Side-chain swaps in an antibody Fv against a Solobacterium PTS EIIA protein

The target is a PTS EIIA type-4 domain-containing protein from Solobacterium.

Target sequence: MIGLIITGNGKFPEGVSSAVEILSGKLEAYETVSFLLEETVDQFINRLRTAIESMKQSGNILIMADVLDSTTYREACTLAKEYAAECNIDVVAGLNVGMVLQASMARSYIHNVNDLAALAVEAGHSQIVDFDEKLPDEDIA

Starting Fv, numbered sequentially along each chain: VH: QVQLVQSGAEVKKPGASVKVSCKAFGYTRDWYYIHWVRQAPGQGLEWVGWILIKFDVTNYAQKFQGRVTMTRDTSISTAYMELSRLRSDDTAVYYCARQPLPTFGLDIWGQGTMVTVSS VL: DIQMTQSPSSVSASVGDRVTIACRASESSFMFLNWYQQRPGKAPQLLIYAAFTRASGVPSRFSGSGSGTDFTLTINSLQPEDFATYYCQQNEGPTVTFGGGTKLEIK

Structure prediction before any mutation:
């Protein structure tokens, strides 16, 4: 089963995971790694490395980051390259709750991490709508 | 607008095979599932299996393991279901239906294909 | 496989009534339950997915609720076009299971 690591600035990973737990229950092979205000980048990297080490036996890890090109995303990409000889790690950014829900379900039959990352990106876009696009006028009383 | 158009009705003898086609129109994404669902006369819906079009990954209901094969030809946007060793209780309307993503429902359905198995 | 028990198997109601249809899963099923309407001689149509979310174009008189193993479809203020058969469906695993259906008939 592909491992999932949710990473992001502040308590973003805990907040996303709280919503996921309400909607789909507790997930296995699932870790959160926050970059906290009081931490150094090295402290964050060490905690992200610890999460990777706890899951690398699966051979595949998808890291899901909050903001494109922020420290959380860039350091996740650096670690993914560092571990390339030991496991296949892919990184996605712009995380929303929908990305986690779809990936967590599909990983029971999708075994390639790059394929799961592609699904996550597709799922993320499906959850981004404007009010007028989602609800027709007849449903707005 | 996305449509699924199925092949026409089939009449088969017991022991034969049938292959039903499902062609997608108006859909440009390659990540989606085609489910096959059948309905015997006067009965409820019965899931046969699905195929994930992008990766040719399949999953079949245990009842159909060994008798059903689901394939696709992405060059013509067509999915297929083949059911072998037909028997009279395989007589049903066979639907194909699209699932866009794992947590979504089956949002677009084909018109159905009647398969009649009689001696 | 998860077994889906749907009740009642049939119900008679009048236009304007409120109808509730139940679906019970044999194992816990979080938010991956769907509802379909099938009119006579027609293919099924998606009404509700992810337990609560109305499909595009579905009137607001249809609503889904529930959690864990127990799920409900509610139709408020029945209309003539609502007389059909309703199916619940779960897809939490790689496998899919439909409920037995509920036929809604005009009284």
């Amino acid at each position: 089963m592909i491992g999932l690591i949710i990473t992001g600035n502040g308590k973003f990973p805990e907040g996303v995971s709280s919503a996921v737990e309400i909607l789909s229950g507790k997930l296995e092979a699932y870790e959160t790694v926050s970059f906290l205000l009081e931490e150094t980048v090295d402290q964050f990297i060490n905690r992200l490395r610890t999460a990777i080490e706890s899951m690398k036996q699966s051979g595949n890890i998808l890291i899901m980051a909050d903001v494109l090109d922020s420290t959380t995303y860039r350091e996740a990409c650096t670690l993914a390259k560092e571990y390339a000889a030991e496991c296949n790690i892919d990184v996605v950014a712009g995380l929303n709750v929908g990305m986690v829900l779809q990936a967590s379900m599909a990983r029971s039959y999708i075994h390639n991490v790059n394929d799961l990352a592609a699904l996550a990106v597709e799922a993320g876009h499906s959850q981004i709508v404007d009010f007028d696009e989602k609800l027709p006028d007849e449903d707005i009383a | 607008q996305v449509q699924l158009v199925q092949s026409g009705a089939e009449v088969k003898k017991p022991g034969a095979s049938v292959k039903v086609s499902c062609k997608a129109f108006g859909y440009t994404r390659d990540w989606y599932y085609i489910h096959w669902v059948r309905q015997a006369p006067g009965q409820g819906l019965e899931w046969v299996g699905w195929i994930l079009i992008k990766f040719d990954v399949t999953n079949y209901a245990q009842k159909f393991q060994g008798r059903v094969t689901m394939t696709r030809d992405t060059s013509i946007s067509t999915a297929y279901m083949e059911l072998s060793r037909l028997r009279s209780d395989d007589t049903a309307v066979y639907y194909c239906a699209r699932q866009p993503l794992p947590t979504f429902g089956l949002d677009i359905w084909g018109q159905g294909t009647m398969v009649t198995v009689s001696s | 496989d998860i077994q889906m028990t749907q009740s009642p198997s049939s119900v008679s109601a009048s236009v304007g009534d409120r109808v509730t249809i139940a679906c019970r899963a044999s194992e816990s099923s979080f938010m991956f339950l769907n509802w379909y309407q099938q009119r006579p001689g027609k293919a099924p149509q998606l009404l509700i997915y992810a337990a609560f979310t109305r499909a595009s174009g579905v009137p607001s008189r249809f609503s889904g609720s529930g959690s864990g193993t127990d799920f409900t479809l509610t139709i408020n203020s029945l209309q003539p076009e609502d007389f059909a058969t309703y199916y619940c469906q779960q897809n939490e695993g790689p496998t899919v299971t439909f409920g037995g259906g509920t036929k809604l008939e005009i009284k």

All structures and effects on binding described here are computed predictions, not laboratory measurements.

In trial 1, the VL T53S variant's predicted affinity stays about level with that of the starting design. Neither threonine nor serine at this CDR-L2 position makes lasting contact with the target, so the lost methyl group probably has little to contribute. The swap is not kept.

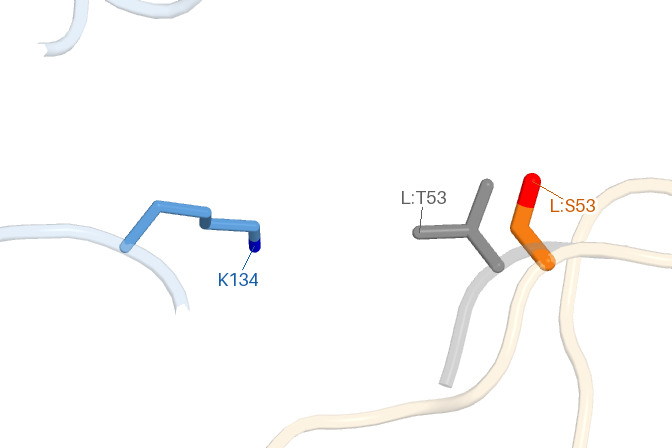
VL T53S near target K134, with the old side chain in gray, the new one in orange and the target in blue. These views use one predicted model apiece and draw its polar contacts as dashes; a bond that most other predictions lack is treated as absent in the text.

Trial 2 pairs VH L101A with VH T103L in CDR-H3, and the prediction is impaired binding. Beforehand, VH L101 rests on target A123, while VH T103 lies against target L101, Q102 and M105 and hydrogen-bonds to Q102. The variant cannot be placed reliably on the target. A shortened hydrophobic side chain or a missing hydroxyl could each be responsible, and neither swap is retained.

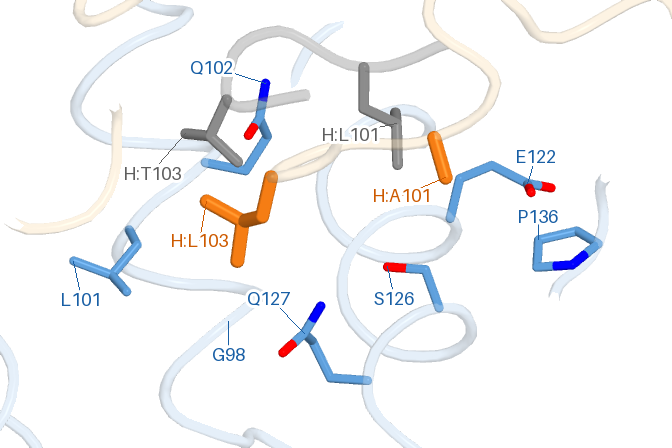
VH L101A and T103L, with target residues including L101, Q102, E122 and S126.

In trial 3, VH L52S with VH P102Y is modelled as a roughly affinity-neutral change. In CDR-H2, a leucine that grazes target I110 becomes a serine lying against target Y109. In CDR-H3, the proline contacts target Q102, M105 and L119, whereas the tyrosine reaches target S126 and P136 and makes a backbone hydrogen bond to target Q127. The Fv shifts, and VH T103 loses its hold on target Q102, but VH L101 gains a backbone hydrogen bond to that residue, and VH F55 and F104 find new packing. Gains and losses appear to cancel, and the starting design stands.

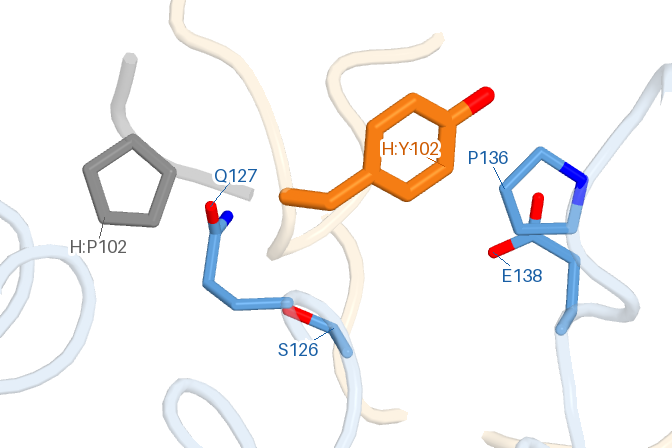
VH P102Y with target S126, Q127, P136 and E138, the old binder overlaid on the new pose.

Should the binder carry VH W50R and VL F30I, as in trial 4, its affinity is expected to fall sharply. VH W50 in CDR-H2 originally sits against target Y109, and VL F30 in CDR-L1 covers target S24 and G25. No dependable arrangement emerges for the variant. Losing two aromatic surfaces is a plausible cause, although their shares cannot be separated, and both swaps are dropped.

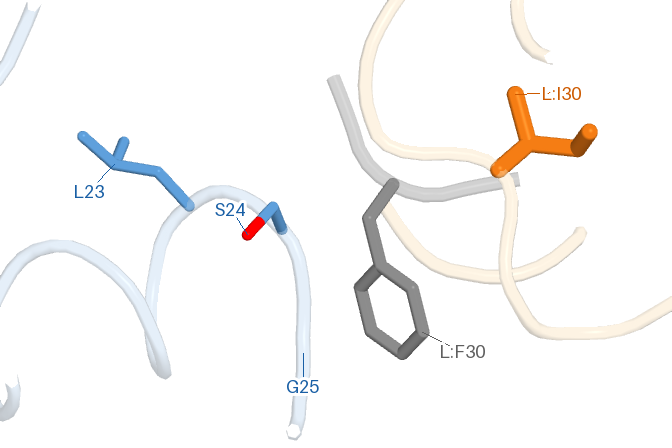
VL F30I with target L23, S24 and G25, the variant overlaid on the earlier design's pose.

With VH W31R and VL F30W in trial 5, the complex is predicted to form far less readily. VH W31 in CDR-H1 lies on target L119, a nonpolar partner that should suit an indole better than a charged arginine. At VL 30, tryptophan stays aromatic but needs more room beside target S24 and G25. The variant's placement is too uncertain to confirm either explanation, and it is set aside.

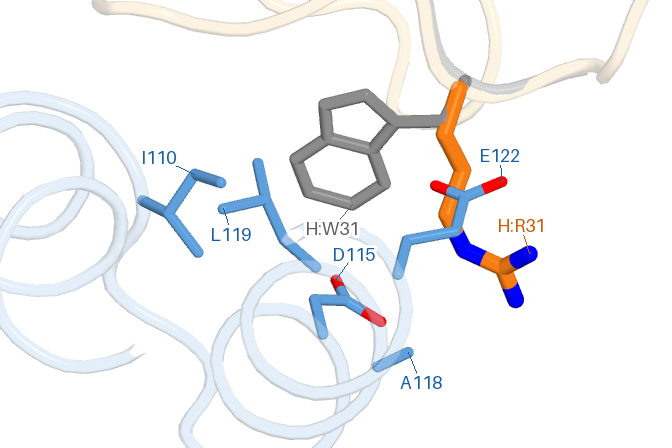
VH W31R with target I110, D115, A118, L119 and E122.

In trial 6, VH Y33T with VH L101V is computed to be strongly unfavorable for binding. VH Y33 in CDR-H1 both presses against and hydrogen-bonds to target Y109, and threonine is probably too short to do the same. Valine likewise has less reach than leucine toward target A123. The new contacts cannot be assigned with confidence, and the pair is not kept.

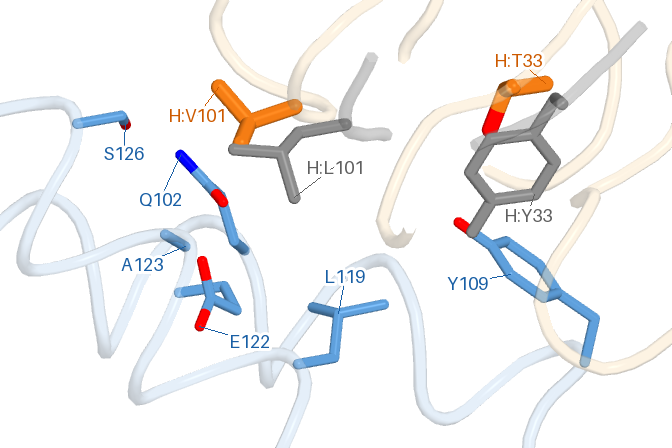
VH Y33T and L101V, with target residues including Q102, Y109, L119 and A123.

In trial 7, the VH L52F variant's predicted affinity rises above that of the starting design. Where leucine only brushes target I110, phenylalanine settles against both I110 and L119, suggesting that the larger ring spans this hydrophobic patch more fully. Elsewhere, VL F30 exchanges target G25 for L27, S104 and M105, and VL M31 leaves target L23. As the only swap, VH L52F accounts for the gain, and this variant becomes the best design so far.

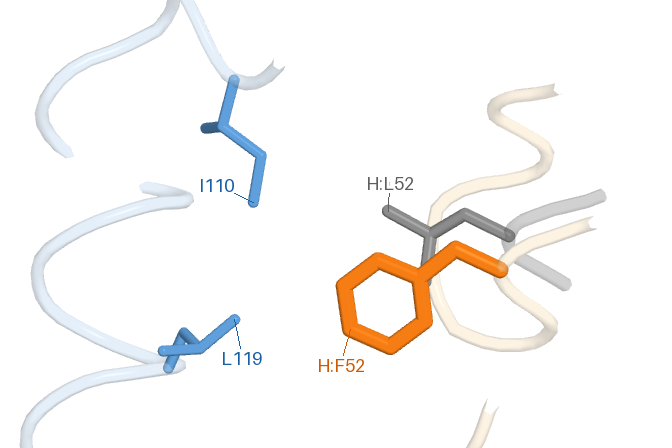
VH L52F with target I110 and L119.

Trial 8 combines VH W31G with VH F55Y, and the prediction is a large impairment. VH W31 now spans target A118, L119 and E122, a surface that glycine has no side chain to cover. VH F55 in CDR-H2 meets target I110 and D115, where tyrosine would have to fit an extra hydroxyl. Removing the indole is the more drastic chemical change, but the variant has no trustworthy pose and neither swap is tested alone. Both are discarded.

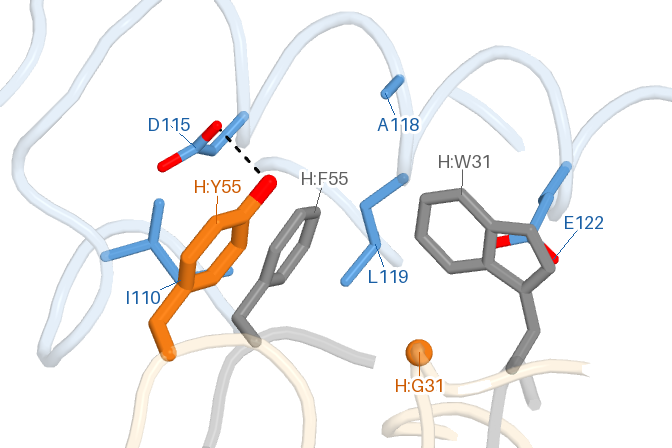
VH W31G and F55Y with target I110, D115, A118, L119 and E122.

In trial 9, VL F30E is modelled as a strongly affinity-reducing change. The phenylalanine nestles among target S24, L27, S104 and M105, whereas glutamate merely skims target I22 and L23. The Fv moves, returning VL M31 to target L23 and parting VH T103 from target M105. This uncharged patch probably offers a carboxylate little compensation for shedding water, and VL F30 stays.

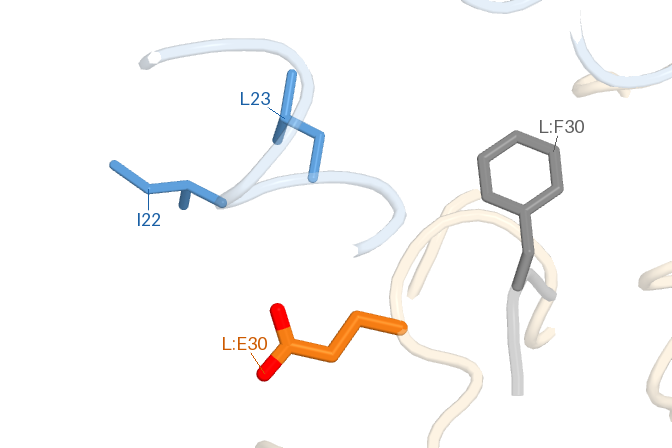
VL F30E with target I22 and L23, the old binder overlaid on the new pose.

Should the binder carry VH W50Q and VL F32M, as in trial 10, its affinity is expected to fall. Glutamine retains only a trace of the tryptophan's contact with target Y109, while methionine in CDR-L1 keeps the phenylalanine's contact with target M105. VH F55 also loses target I110, VL F30 trades target L27 and S104 for G25, and VL M31 regains target L23. Thinner packing around target Y109 is a plausible cause, though not an isolated one. Neither swap is kept.

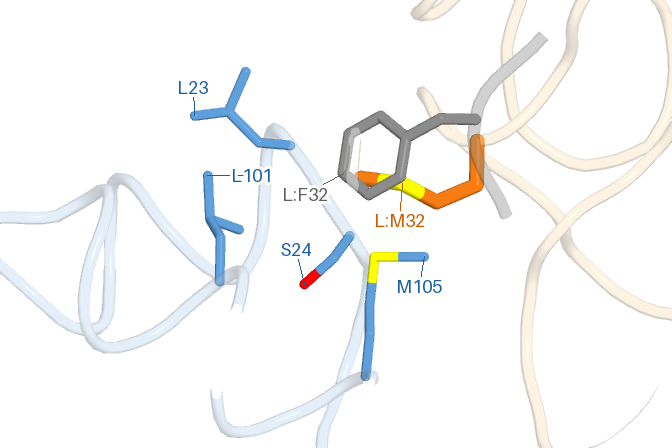
VL F32M with target L23, S24, L101 and M105.

With VH V57I and VH G105Y in trial 11, the complex is predicted to form more readily. In CDR-H2, valine hardly reaches target Y109, and isoleucine, one carbon larger, rests against it. VH 105 in CDR-H3 has no persistent target contact as either glycine or tyrosine, although it could influence the loop's shape. As the pose shifts, VH L101 gains target L119 and E122, VH P102 moves from target Q102 and M105 to S126, and VH F52 loses target I110. Either swap may contribute, and both enter the best design so far.

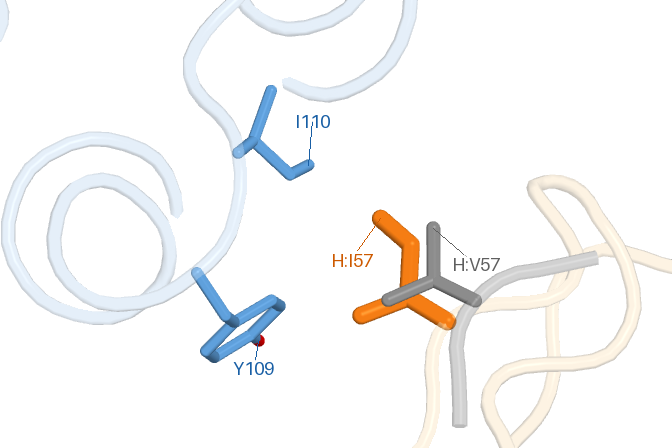
VH V57I with target Y109 and I110.

In trial 12, VH I57S is computed to be unfavorable for binding. Serine still contacts target Y109, so a lost partner does not explain the result. A small polar group presumably covers the aromatic ring less well than isoleucine, which is retained.

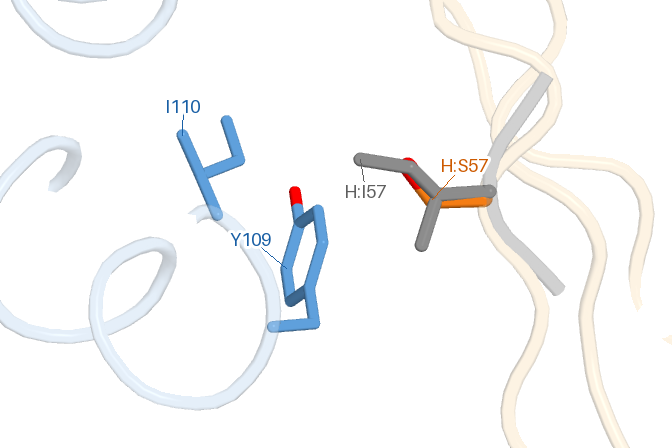
VH I57S with target Y109 and I110.

In trial 13, the VH T103N variant's predicted affinity stays about level with the best design so far. The threonine, closely engaged in the starting design, by now only grazes target Q102, and asparagine makes no stable contact. There seems to be little left to lose here, and the swap is not adopted.

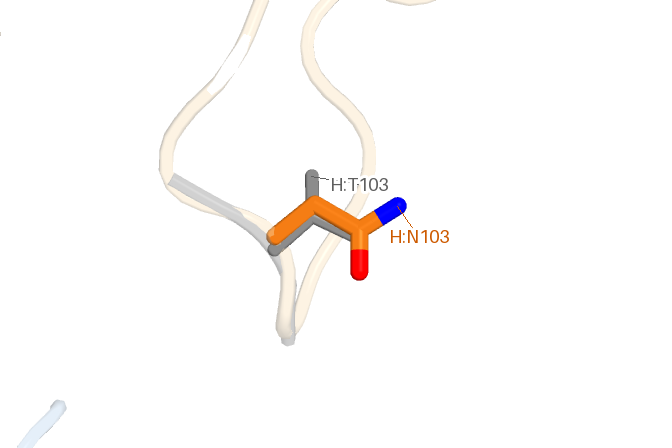
VH T103N, with no target residue near enough to be drawn.

Trial 14 introduces VH I57K, and the prediction is weaker binding. Lysine, like isoleucine, lies against target Y109, so the contacts again leave the difference unexplained. Together with the serine result, this suggests that nonpolar character matters here and that length alone is insufficient. VH I57 remains.

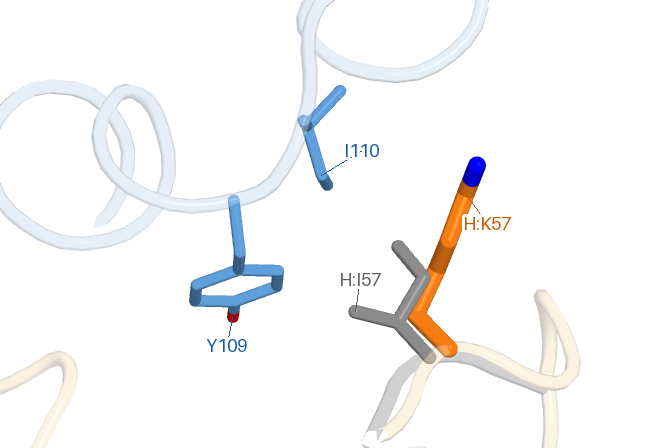
VH I57K with target Y109 and I110.

In trial 15, VL E92Y is modelled as an essentially affinity-neutral change. This CDR-L3 glutamate makes glancing contact with target M105, and tyrosine only skirts target S24 and M105. The ring apparently buries too little surface to matter, and it is not carried forward.

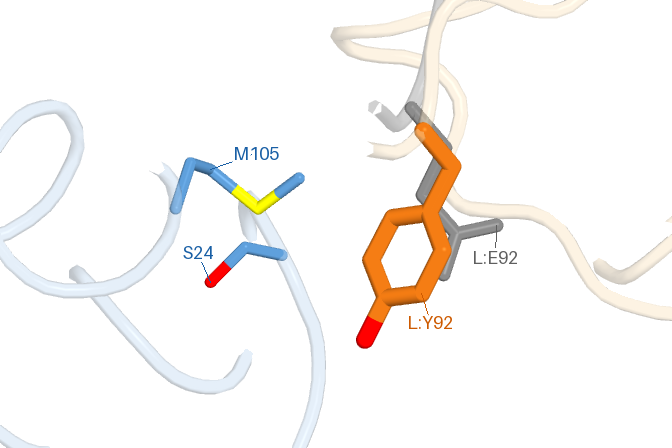
VL E92Y with target S24 and M105.

Should the binder carry VL S29V and VL E92K, as in trial 16, its affinity is expected to rise. In CDR-L1, valine gives up the serine's hydrogen bond to the backbone of target L23 and finds no steady partner. Lysine lightly touches target S24 and M105, where glutamate brushes only M105. Nearby, VL F30 gains target S24 and G25, while VL M31 loses target L23. The swapped residues' own contacts do not explain the gain, which may reflect a resettled loop or altered charge. Both swaps are kept.

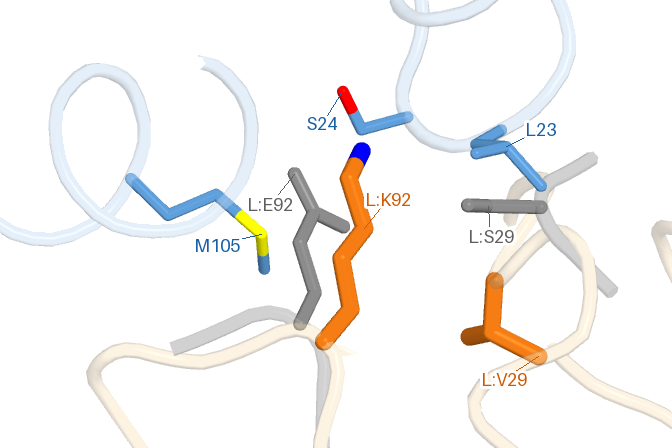
VL S29V and E92K with target L23, S24 and M105.

The best design overall carries VH L52F, V57I and G105Y together with VL S29V and E92K. Its predicted binding is far better than that of the starting design, and its interface is modelled with confidence.

Final Fv: VH: QVQLVQSGAEVKKPGASVKVSCKAFGYTRDWYYIHWVRQAPGQGLEWVGWIFIKFDITNYAQKFQGRVTMTRDTSISTAYMELSRLRSDDTAVYYCARQPLPTFYLDIWGQGTMVTVSS VL: DIQMTQSPSSVSASVGDRVTIACRASESVFMFLNWYQQRPGKAPQLLIYAAFTRASGVPSRFSGSGSGTDFTLTINSLQPEDFATYYCQQNKGPTVTFGGGTKLEIK

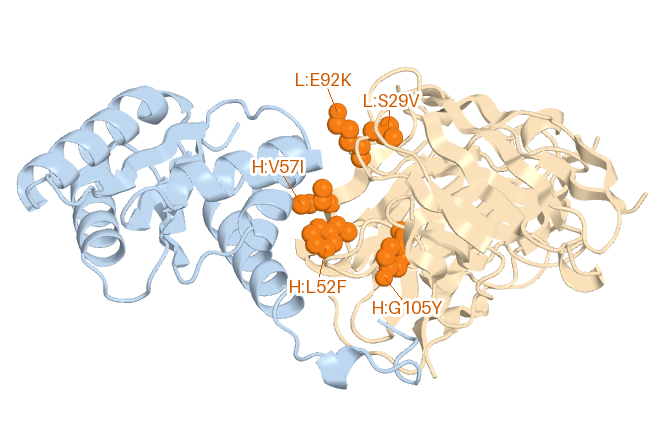
The final complex, with the target in pale blue, the binder in pale orange and side chains that differ from the start as orange spheres.

Against this target, the predictions favor a largely aromatic and aliphatic binding surface. Target Y109 is met by the hydrogen-bonding ring of VH Y33, the indole of VH W50 and the nonpolar VH I57. The target patch from I110 to A123 takes aromatics at VH 31, 52 and 55 and leucine at VH 101, while VH R29 forms a salt bridge with target E122. VH P102 makes a backbone hydrogen bond to target Q102, VH F104 covers target Q102 and M105, and phenylalanines at VL 30 and 32 together cover target L23 to G25 and M105.

The predictions tolerate the single swaps tried at VL 53, VL 92 and, in the later pose, VH 103. They disfavor glutamate at VL 30 and serine or lysine at VH 57. On the less direct evidence of paired swaps, they also argue against shortening VH L101 or replacing the rings at VH 31, 33 and 50 with small, polar or charged residues.